Tuning a minibinder against an archaeal leucine-rich repeat protein

The surface this binder covers combines a beta strand, a short stretch of helix and the loops around them, with hydrophobic, polar and charged side chains close together. It belongs to the target, a leucine-rich repeat domain-containing protein from Archaea. All structures and effects on binding described here are predicted by computation, and none has been measured.

Target sequence: MSNYINYISLPENIGEMEGLCKLFMQNNQLESFPDSISQLRSLRAIGLQNNRLREFPECIQHLNLTYANLSGNPIKKYPNKLE

Starting binder, 67 residues: LSYEVLKRIKRGNVFAIILRMSDGYIIVKAWKKGTNQTAIAEPPASKITFKKTEELAEIFLDVLEAQ

Predicted complex (target, then binder):
């Protein structure tokens, strides 16, 4: 008997998508966000609304985002400043 | 704005499409039938290979199937 194994995060190899400028994953059940996202130096817009993130994804603070939406997530602690 | 479909993928109830847009962008979109779950990425065509867009689509499908 096999069990279904849930993907609750994007895989780490998402960081290999170097030209990616917009990423929208709203209305999913993501519980975490991989640190490799910090490698996406071209990323300007990220939409993660209505997921299950419990922690602020610190990896996005070093990007030059013009749009970031984390609404509808159970994030327990937000950083004091966003860049 | 016009587009060309580069690839469609169907895996059970999850789907992906890769489009080349006339403005020089690629759209990689995936969705799960019967839900509001989607995943969308818009890399410039000049900055991504087709193989990478296929890998990105497979990542999206894997995530959607797991949910």
């Amino acid at each position: 008997m096999s069990n279904y194994i849930n993907y609750i995060s994007l895989p780490e190899n998402i960081g290999e998508m170097e030209g990616l400028c917009k990423l929208f994953m709203q209305n999913n059940q993501l519980e975490s966000f991989p640190d490799s996202i910090s490698q996406l130096r071209s990323l300007r817009a990220i939409g993660l609304q209505n997921n299950r993130l419990r922690e602020f994804p610190e990896c996005i603070q070093h990007l030059n985002l013009t749009y970031a939406n984390l609404s509808g997530n159970p994030i327990k602690k937000y950083p004091n400043k966003l860049e | 704005l016009s587009y060309e479909v580069l690839k469609r993928i169907k895996r059970g109830n999850v789907f992906a499409i890769i489009l080349r847009m006339s403005d020089g962008y690629i759209i990689v979109k995936a969705w799960k039938k019967g839900t509001n779950q989607t995943a969308i990425a818009e890399p410039p065509a000049s900055k991504i290979t087709f193989k990478k867009t296929e890998e990105l689509a497979e990542i999206f499908l894997d995530v959607l199937e797991a949910q």

The binder meets the target mainly through its fourth strand, its helix and the adjoining loops. Each trial makes one mutation in the incumbent, the best design so far.

Q: Trial 1 changes Gln37 to Tyr. In a binder loop, the glutamine hydrogen-bonds to target Asn28. How does the variant fare?

A: It underperforms badly in silico. No reliable bound arrangement emerges, so there are no new contacts to interpret. The ring may be too bulky for a spot that suits a slim amide.

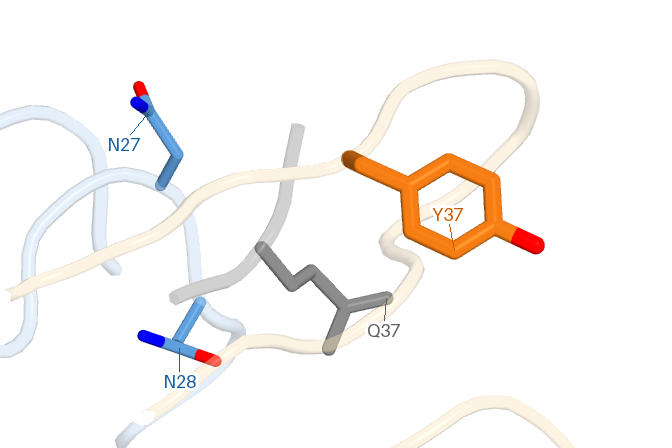
Gln37 to Tyr, overlaid on the earlier design's pose near target Asn27 and Asn28, with the old side chain gray, the new one orange and target residues blue. Only one of the repeated predictions is pictured each time, with dashes for its possible hydrogen bonds; the text goes by what most predictions agree on, which may be fewer bonds.

Q: Trial 2 changes Gln67 to Leu. This last binder residue hydrogen-bonds to the backbone of target Tyr7 and Gln29 and rests against Gln29. What follows?

A: A predicted loss. Leucine lies against target Ile8 and Gln29, but its side chain cannot hydrogen-bond, and binder Gln37 also loses its bond to target Asn28. Nonpolar contact apparently does not repay the missing bonds.

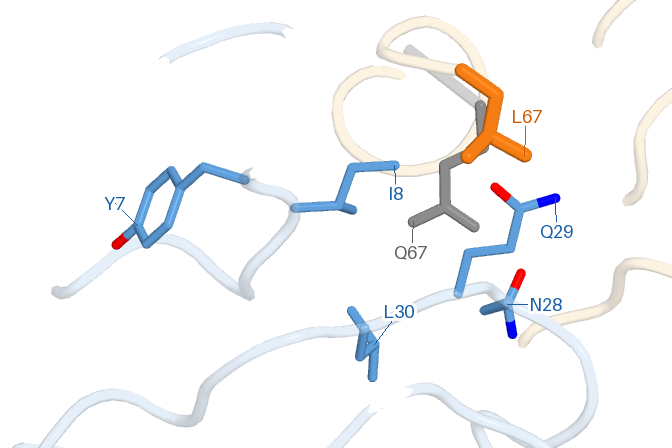
Gln67 to Leu, with target Tyr7, Ile8 and Gln29.

Q: Trial 3 changes Gln67 to Tyr, again replacing the amide that bonds to the backbone of target Tyr7 and Gln29. What does a ring do here?

A: The predicted effect is strongly negative. Tyrosine only grazes target Gln29. Binder Val63 shifts from target Leu10 to Met25, and binder Tyr25 leaves target Cys21. The hydroxyl is probably in no position to stand in for the amide.

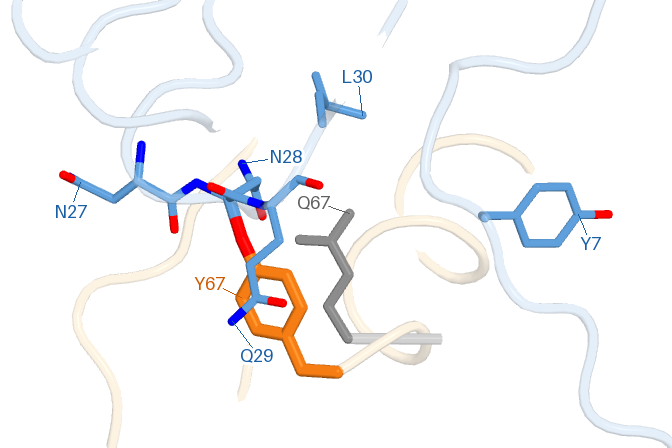
Gln67 to Tyr, with target Tyr7, Asn28 and Gln29.

Q: Trial 4 changes Ile59 to Val in the binder helix, where isoleucine sits against target Pro11 and Ile14. Does one carbon matter?

A: Removing it brings a large predicted loss. Valine reaches target Pro11 but not Ile14. Binder Ala41 and Leu56 lose target Leu20 and Met17, respectively, though new contacts appear, including a hydrogen bond from binder Thr38 to target Gln26. Isoleucine's reach likely helps seat the helix.

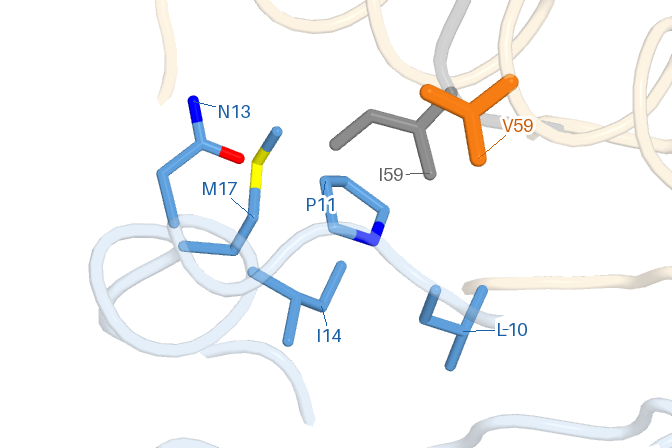
Ile59 to Val, with target Pro11, Ile14 and Met17.

Q: Trial 5 changes Phe60 to Tyr. This ring on the binder helix touches target Leu23 and Met25. What is the effect of adding a hydroxyl?

A: It is predicted to be very harmful. Tyrosine keeps the same partners, while binder Ala66 loses target Tyr7 and binder Gln67 gains contacts, so the contacts offer no clear explanation. One possibility is the cost of burying a polar group among hydrophobic side chains.

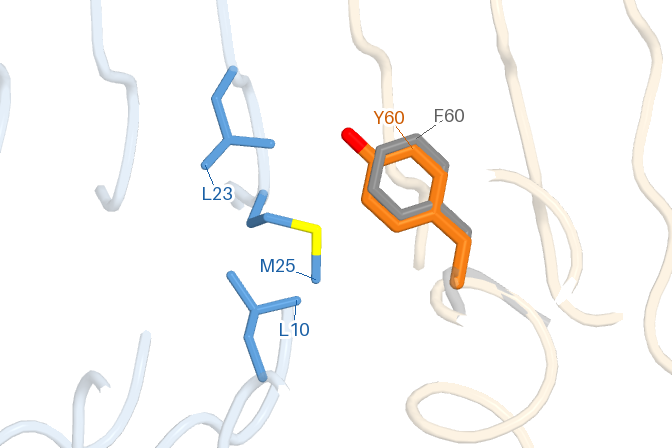
Phe60 to Tyr, with target Leu10, Leu23 and Met25.

Q: Trial 6 changes Leu56 to Trp. From the binder helix, leucine leans on target Met17. How does the larger residue compare?

A: It underperforms in silico. Tryptophan contacts target Met17 and Leu20, but binder Ala41 and Pro43 both lose Leu20. The indole seems to compete with the binder's own strand, a cost that a new backbone bond between binder Glu42 and target Cys21 does not offset.

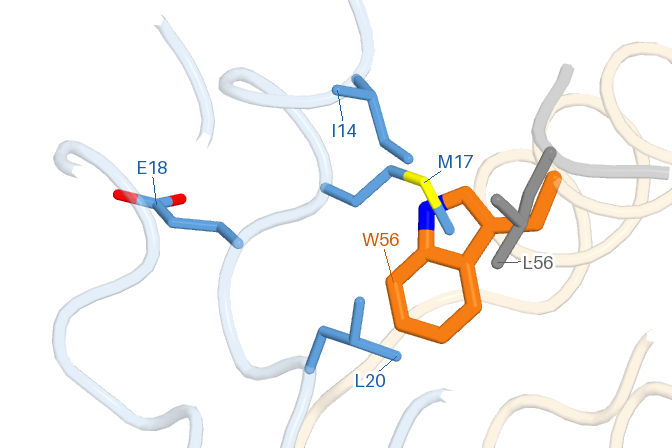
Leu56 to Trp, with target Met17 and Leu20.

Q: Trial 7 changes Ala41 to Leu in the binder's fourth strand, where the alanine methyl meets target Leu20. What happens?

A: The predicted loss is large, and the binder can no longer be placed with confidence. There is probably too little room for leucine where the binder and target strands pair.

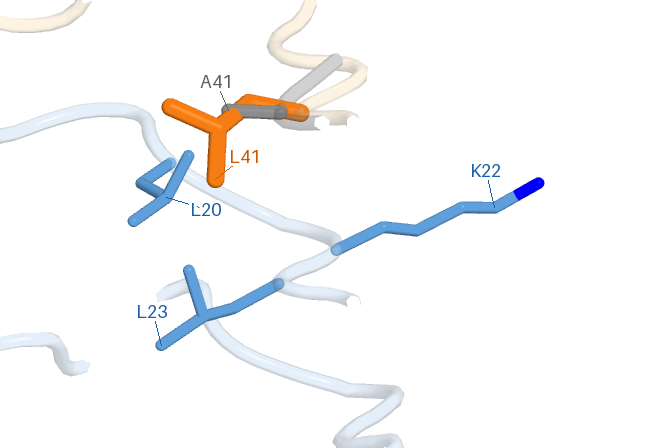
Ala41 to Leu, with target Leu20, Lys22 and Leu23.

Q: Trial 8 changes Leu56 to Glu, replacing the binder leucine that rests on target Met17. How is a charge received?

A: The variant underperforms severely in silico and yields no trustworthy docking geometry. A carboxylate is costly to strip of water, and the nonpolar surface around target Met17 presumably gives little back.

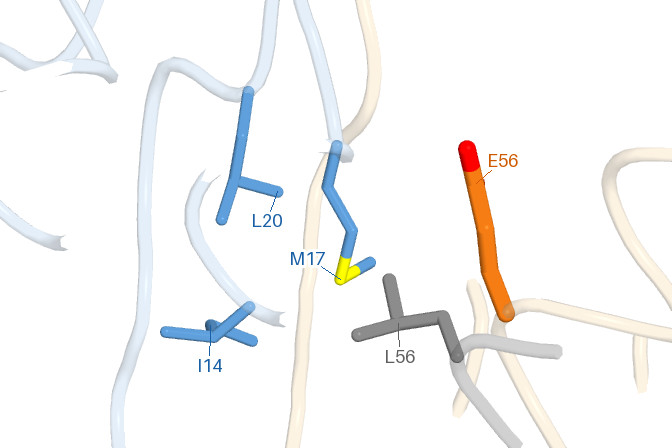
Leu56 to Glu, with target Ile14, Met17 and Leu20.

Q: Trial 9 changes Val63 to Phe. Late in the binder helix, valine contacts target Leu10. What comes of the swap?

A: The variant outperforms the starting design in silico and becomes the incumbent. Phenylalanine keeps target Leu10 and adds Ser9, Met25, Asn28 and Leu30. The ring appears to fill a space between target loops that valine leaves open.

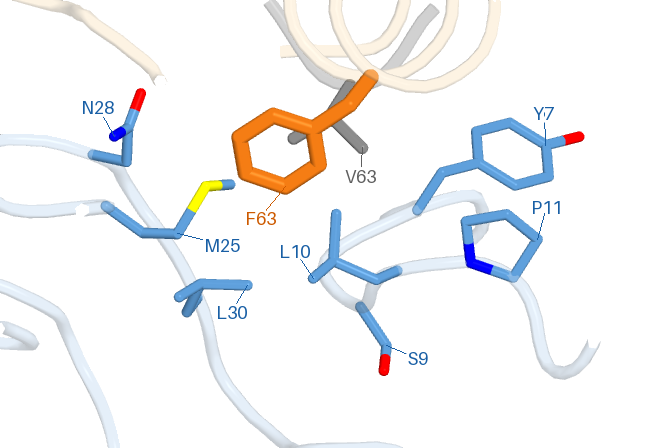
Val63 to Phe, with target Ser9, Leu10, Met25, Asn28 and Leu30.

Q: Trial 10 changes Ala39 to Val. In the binder's fourth strand, alanine lies against target Met25. How does this compare with the new incumbent?

A: It is a predicted gain, and Val39 is carried forward with Phe63. Valine only brushes target Leu23, Phe24, Met25 and Asn28, so its own contacts explain little. Binder Phe63 and Gln67 now reach target Ile8, and Gln67 hydrogen-bonds to target Asn28, while binder Ala66 leaves target Tyr7. The benefit may come from a small resettling of the interface.

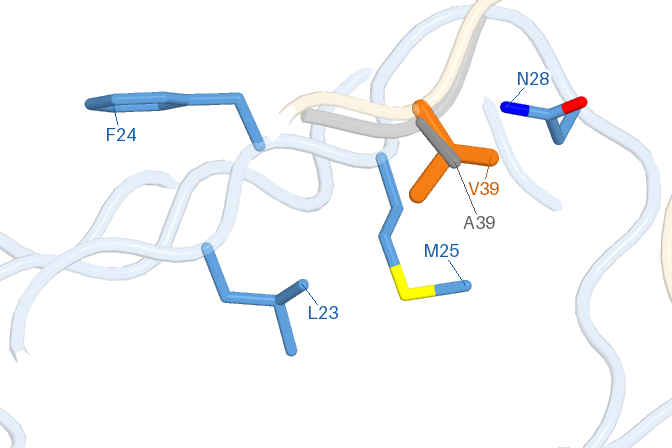
Ala39 to Val, with target Leu23, Phe24, Met25 and Asn28.

Q: Trial 11 repeats Phe60 to Tyr in the updated binder, where the phenylalanine rests on target Leu23. Does the new background alter the answer?

A: No, the predicted effect is again strongly negative, this time without a dependable model of the complex. Losses in both backgrounds suggest that this hydrophobic site tolerates the hydroxyl poorly.

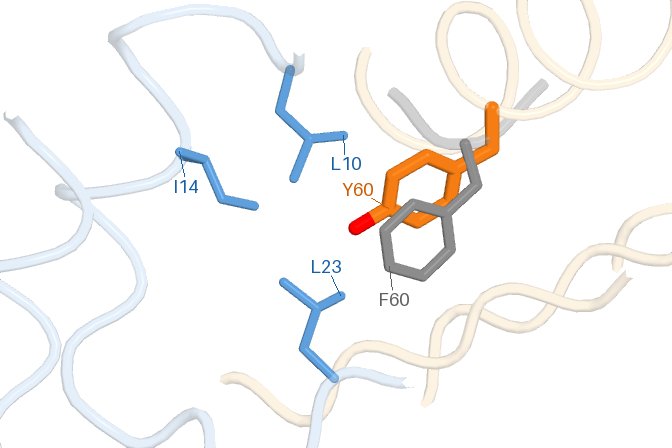
Phe60 to Tyr, with target Leu10, Ile14 and Leu23.

Q: Trial 12 changes Val39 to Tyr. The binder's valine lightly touches target Leu23, Phe24, Met25 and Asn28. What does a further step in size bring?

A: A large predicted loss, with the binder's placement left uncertain. Since valine improves on alanine, the likely reading is that the space holds a small branched group but not a phenol ring.

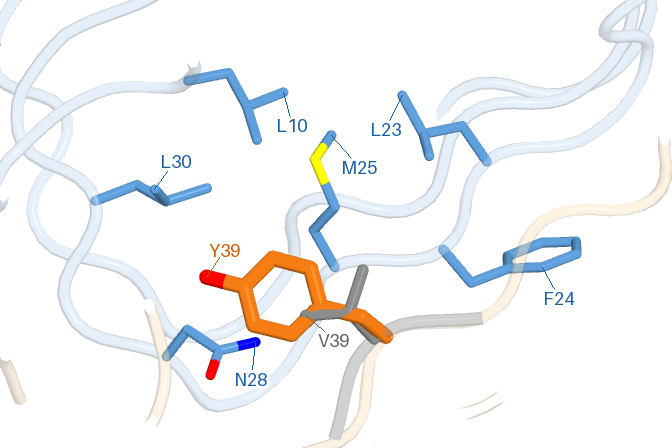
Val39 to Tyr, with target Leu23, Phe24, Met25 and Asn28.

Q: Trial 13 changes Gln37 to Leu. In the incumbent, this glutamine just skims target Asn27, Asn28 and Gln29. How does leucine do?

A: The mutation is predicted to be very harmful. Leucine settles against target Asn28, and binder Gln67 loses its hydrogen bond to that residue. Together with the tyrosine result, this suggests that the polar target loop prefers an amide neighbor, even when direct contact is light.

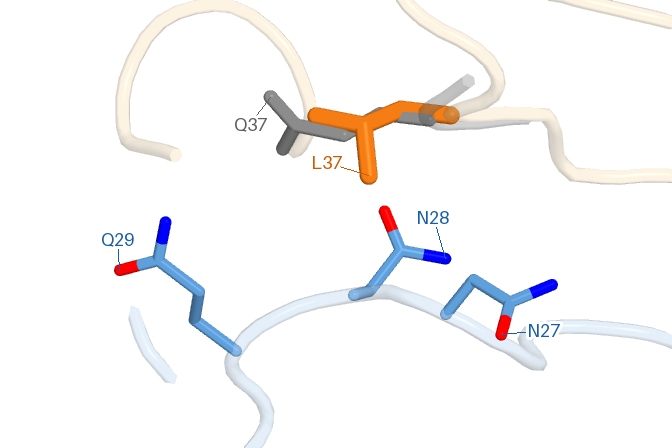
Gln37 to Leu, with target Asn27, Asn28 and Gln29.

Q: Trial 14 changes Gln67 to Asn. The binder's glutamine now touches target Ile8, Asn28 and Gln29, hydrogen-bonding to Asn28 and the Gln29 backbone. What does a shorter amide do?

A: It underperforms by a wide margin in silico. Asparagine trades those contacts for a bond to the backbone of target Tyr7, and binder Phe63 loses target Ile8. Considering leucine and tyrosine too, the position seems to need both glutamine's amide and its length.

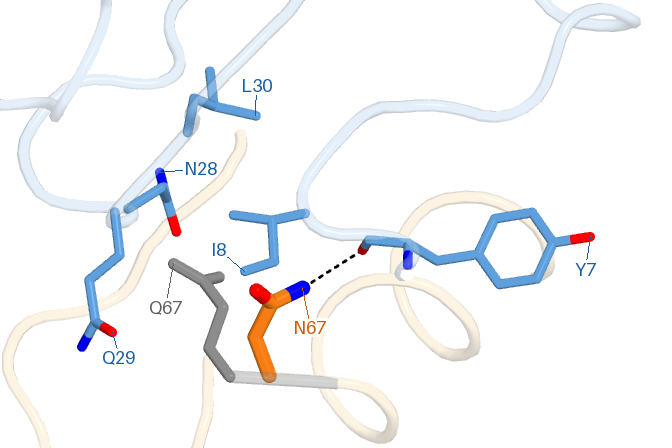
Gln67 to Asn, with target Tyr7, Ile8, Asn28 and Gln29.

Q: Trial 15 changes Ile40 to Val. This binder strand residue lies against target Phe24 and pairs with it backbone to backbone. What is the result?

A: The mutation is predicted to be harmless, with no real gain, so the incumbent keeps Ile40. Valine preserves both the hydrogen bond and the contact with target Phe24. The extra carbon apparently adds little, and both beta-branched residues suit a strand.

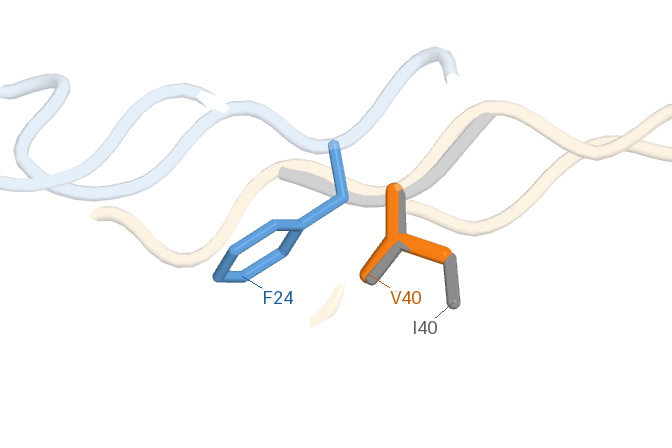
Ile40 to Val, with target Phe24.

Q: Trial 16 changes Glu42 to Lys. In the binder strand, glutamate lies alongside target Lys22, forming a salt bridge and a backbone hydrogen bond with it. What does reversing the charge do?

A: A large predicted loss follows. Backbone pairing survives and extends to target Cys21, but the salt bridge gives way to neighboring positive charges. Repulsion is the likely cause, although binder Phe63 also loses target Ile8 and Ser9.

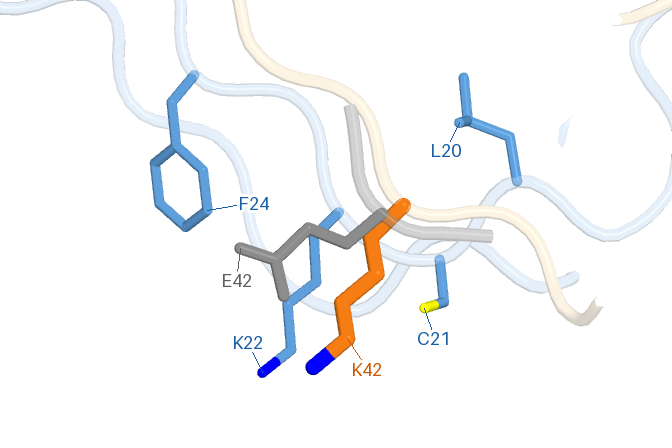
Glu42 to Lys, with target Cys21 and Lys22.

Q: Trial 17 changes Pro43 to Ile in the binder's fourth strand, where proline touches target Leu20. How does this variant fare?

A: The mutation is predicted to be helpful and is kept. Isoleucine covers target Gly19 as well as Leu20, and binder Glu42 gains a backbone bond to target Cys21. Isoleucine suits a strand better than proline and may let the pairing extend. That seems to outweigh binder Glu55 approaching the like-charged target Glu16, and binder Gln67 easing off target Asn28.

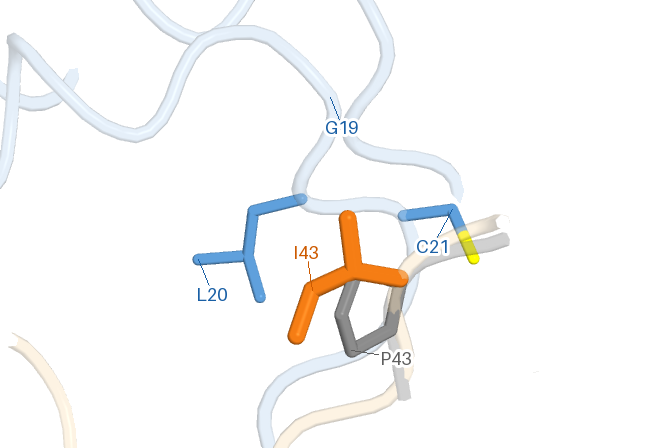
Pro43 to Ile, with target Gly19, Leu20 and Cys21.

The best design overall combines Val63 to Phe, Ala39 to Val and Pro43 to Ile. It far outperforms the starting binder in silico, and its interface is predicted with confidence.

Final binder: LSYEVLKRIKRGNVFAIILRMSDGYIIVKAWKKGTNQTVIAEIPASKITFKKTEELAEIFLDFLEAQ

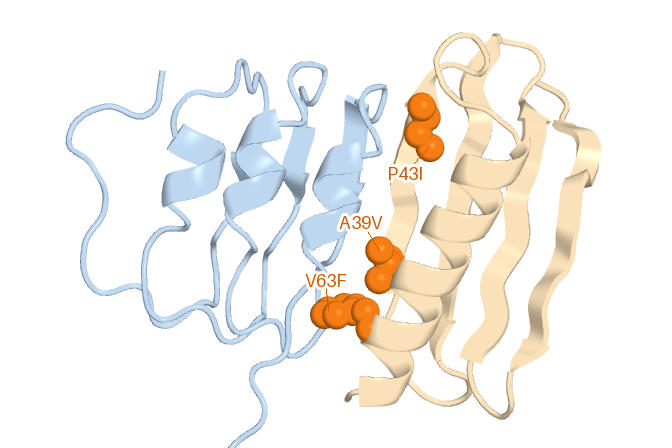
The final complex, with the target pale blue, the binder pale orange and the side chains that differ from the start as orange spheres.

The predictions favor a binder that pairs a strand with target Cys21, Lys22 and Phe24. Along that binder strand, they favor valine at 39, isoleucine or valine at 40, a small alanine at 41, glutamate at 42 opposite target Lys22, and isoleucine at 43 over target Gly19 and Leu20.

On the binder helix, they favor hydrophobic side chains sized to their sites: Leu56 on target Met17, Ile59 on target Pro11 and Ile14, Phe60 on target Leu23, and Phe63 among target Leu10, Met25 and Leu30. In the binder loops, they favor glutamines at 37 and 67 for hydrogen bonds around target Asn28 and Gln29.

The binder changes to avoid, by the same predictions, are excess bulk at 39, 41 or 56, a shorter side chain at 59, an acid at 56, a hydroxyl at 60, a positive charge at 42, and replacement of either interface glutamine.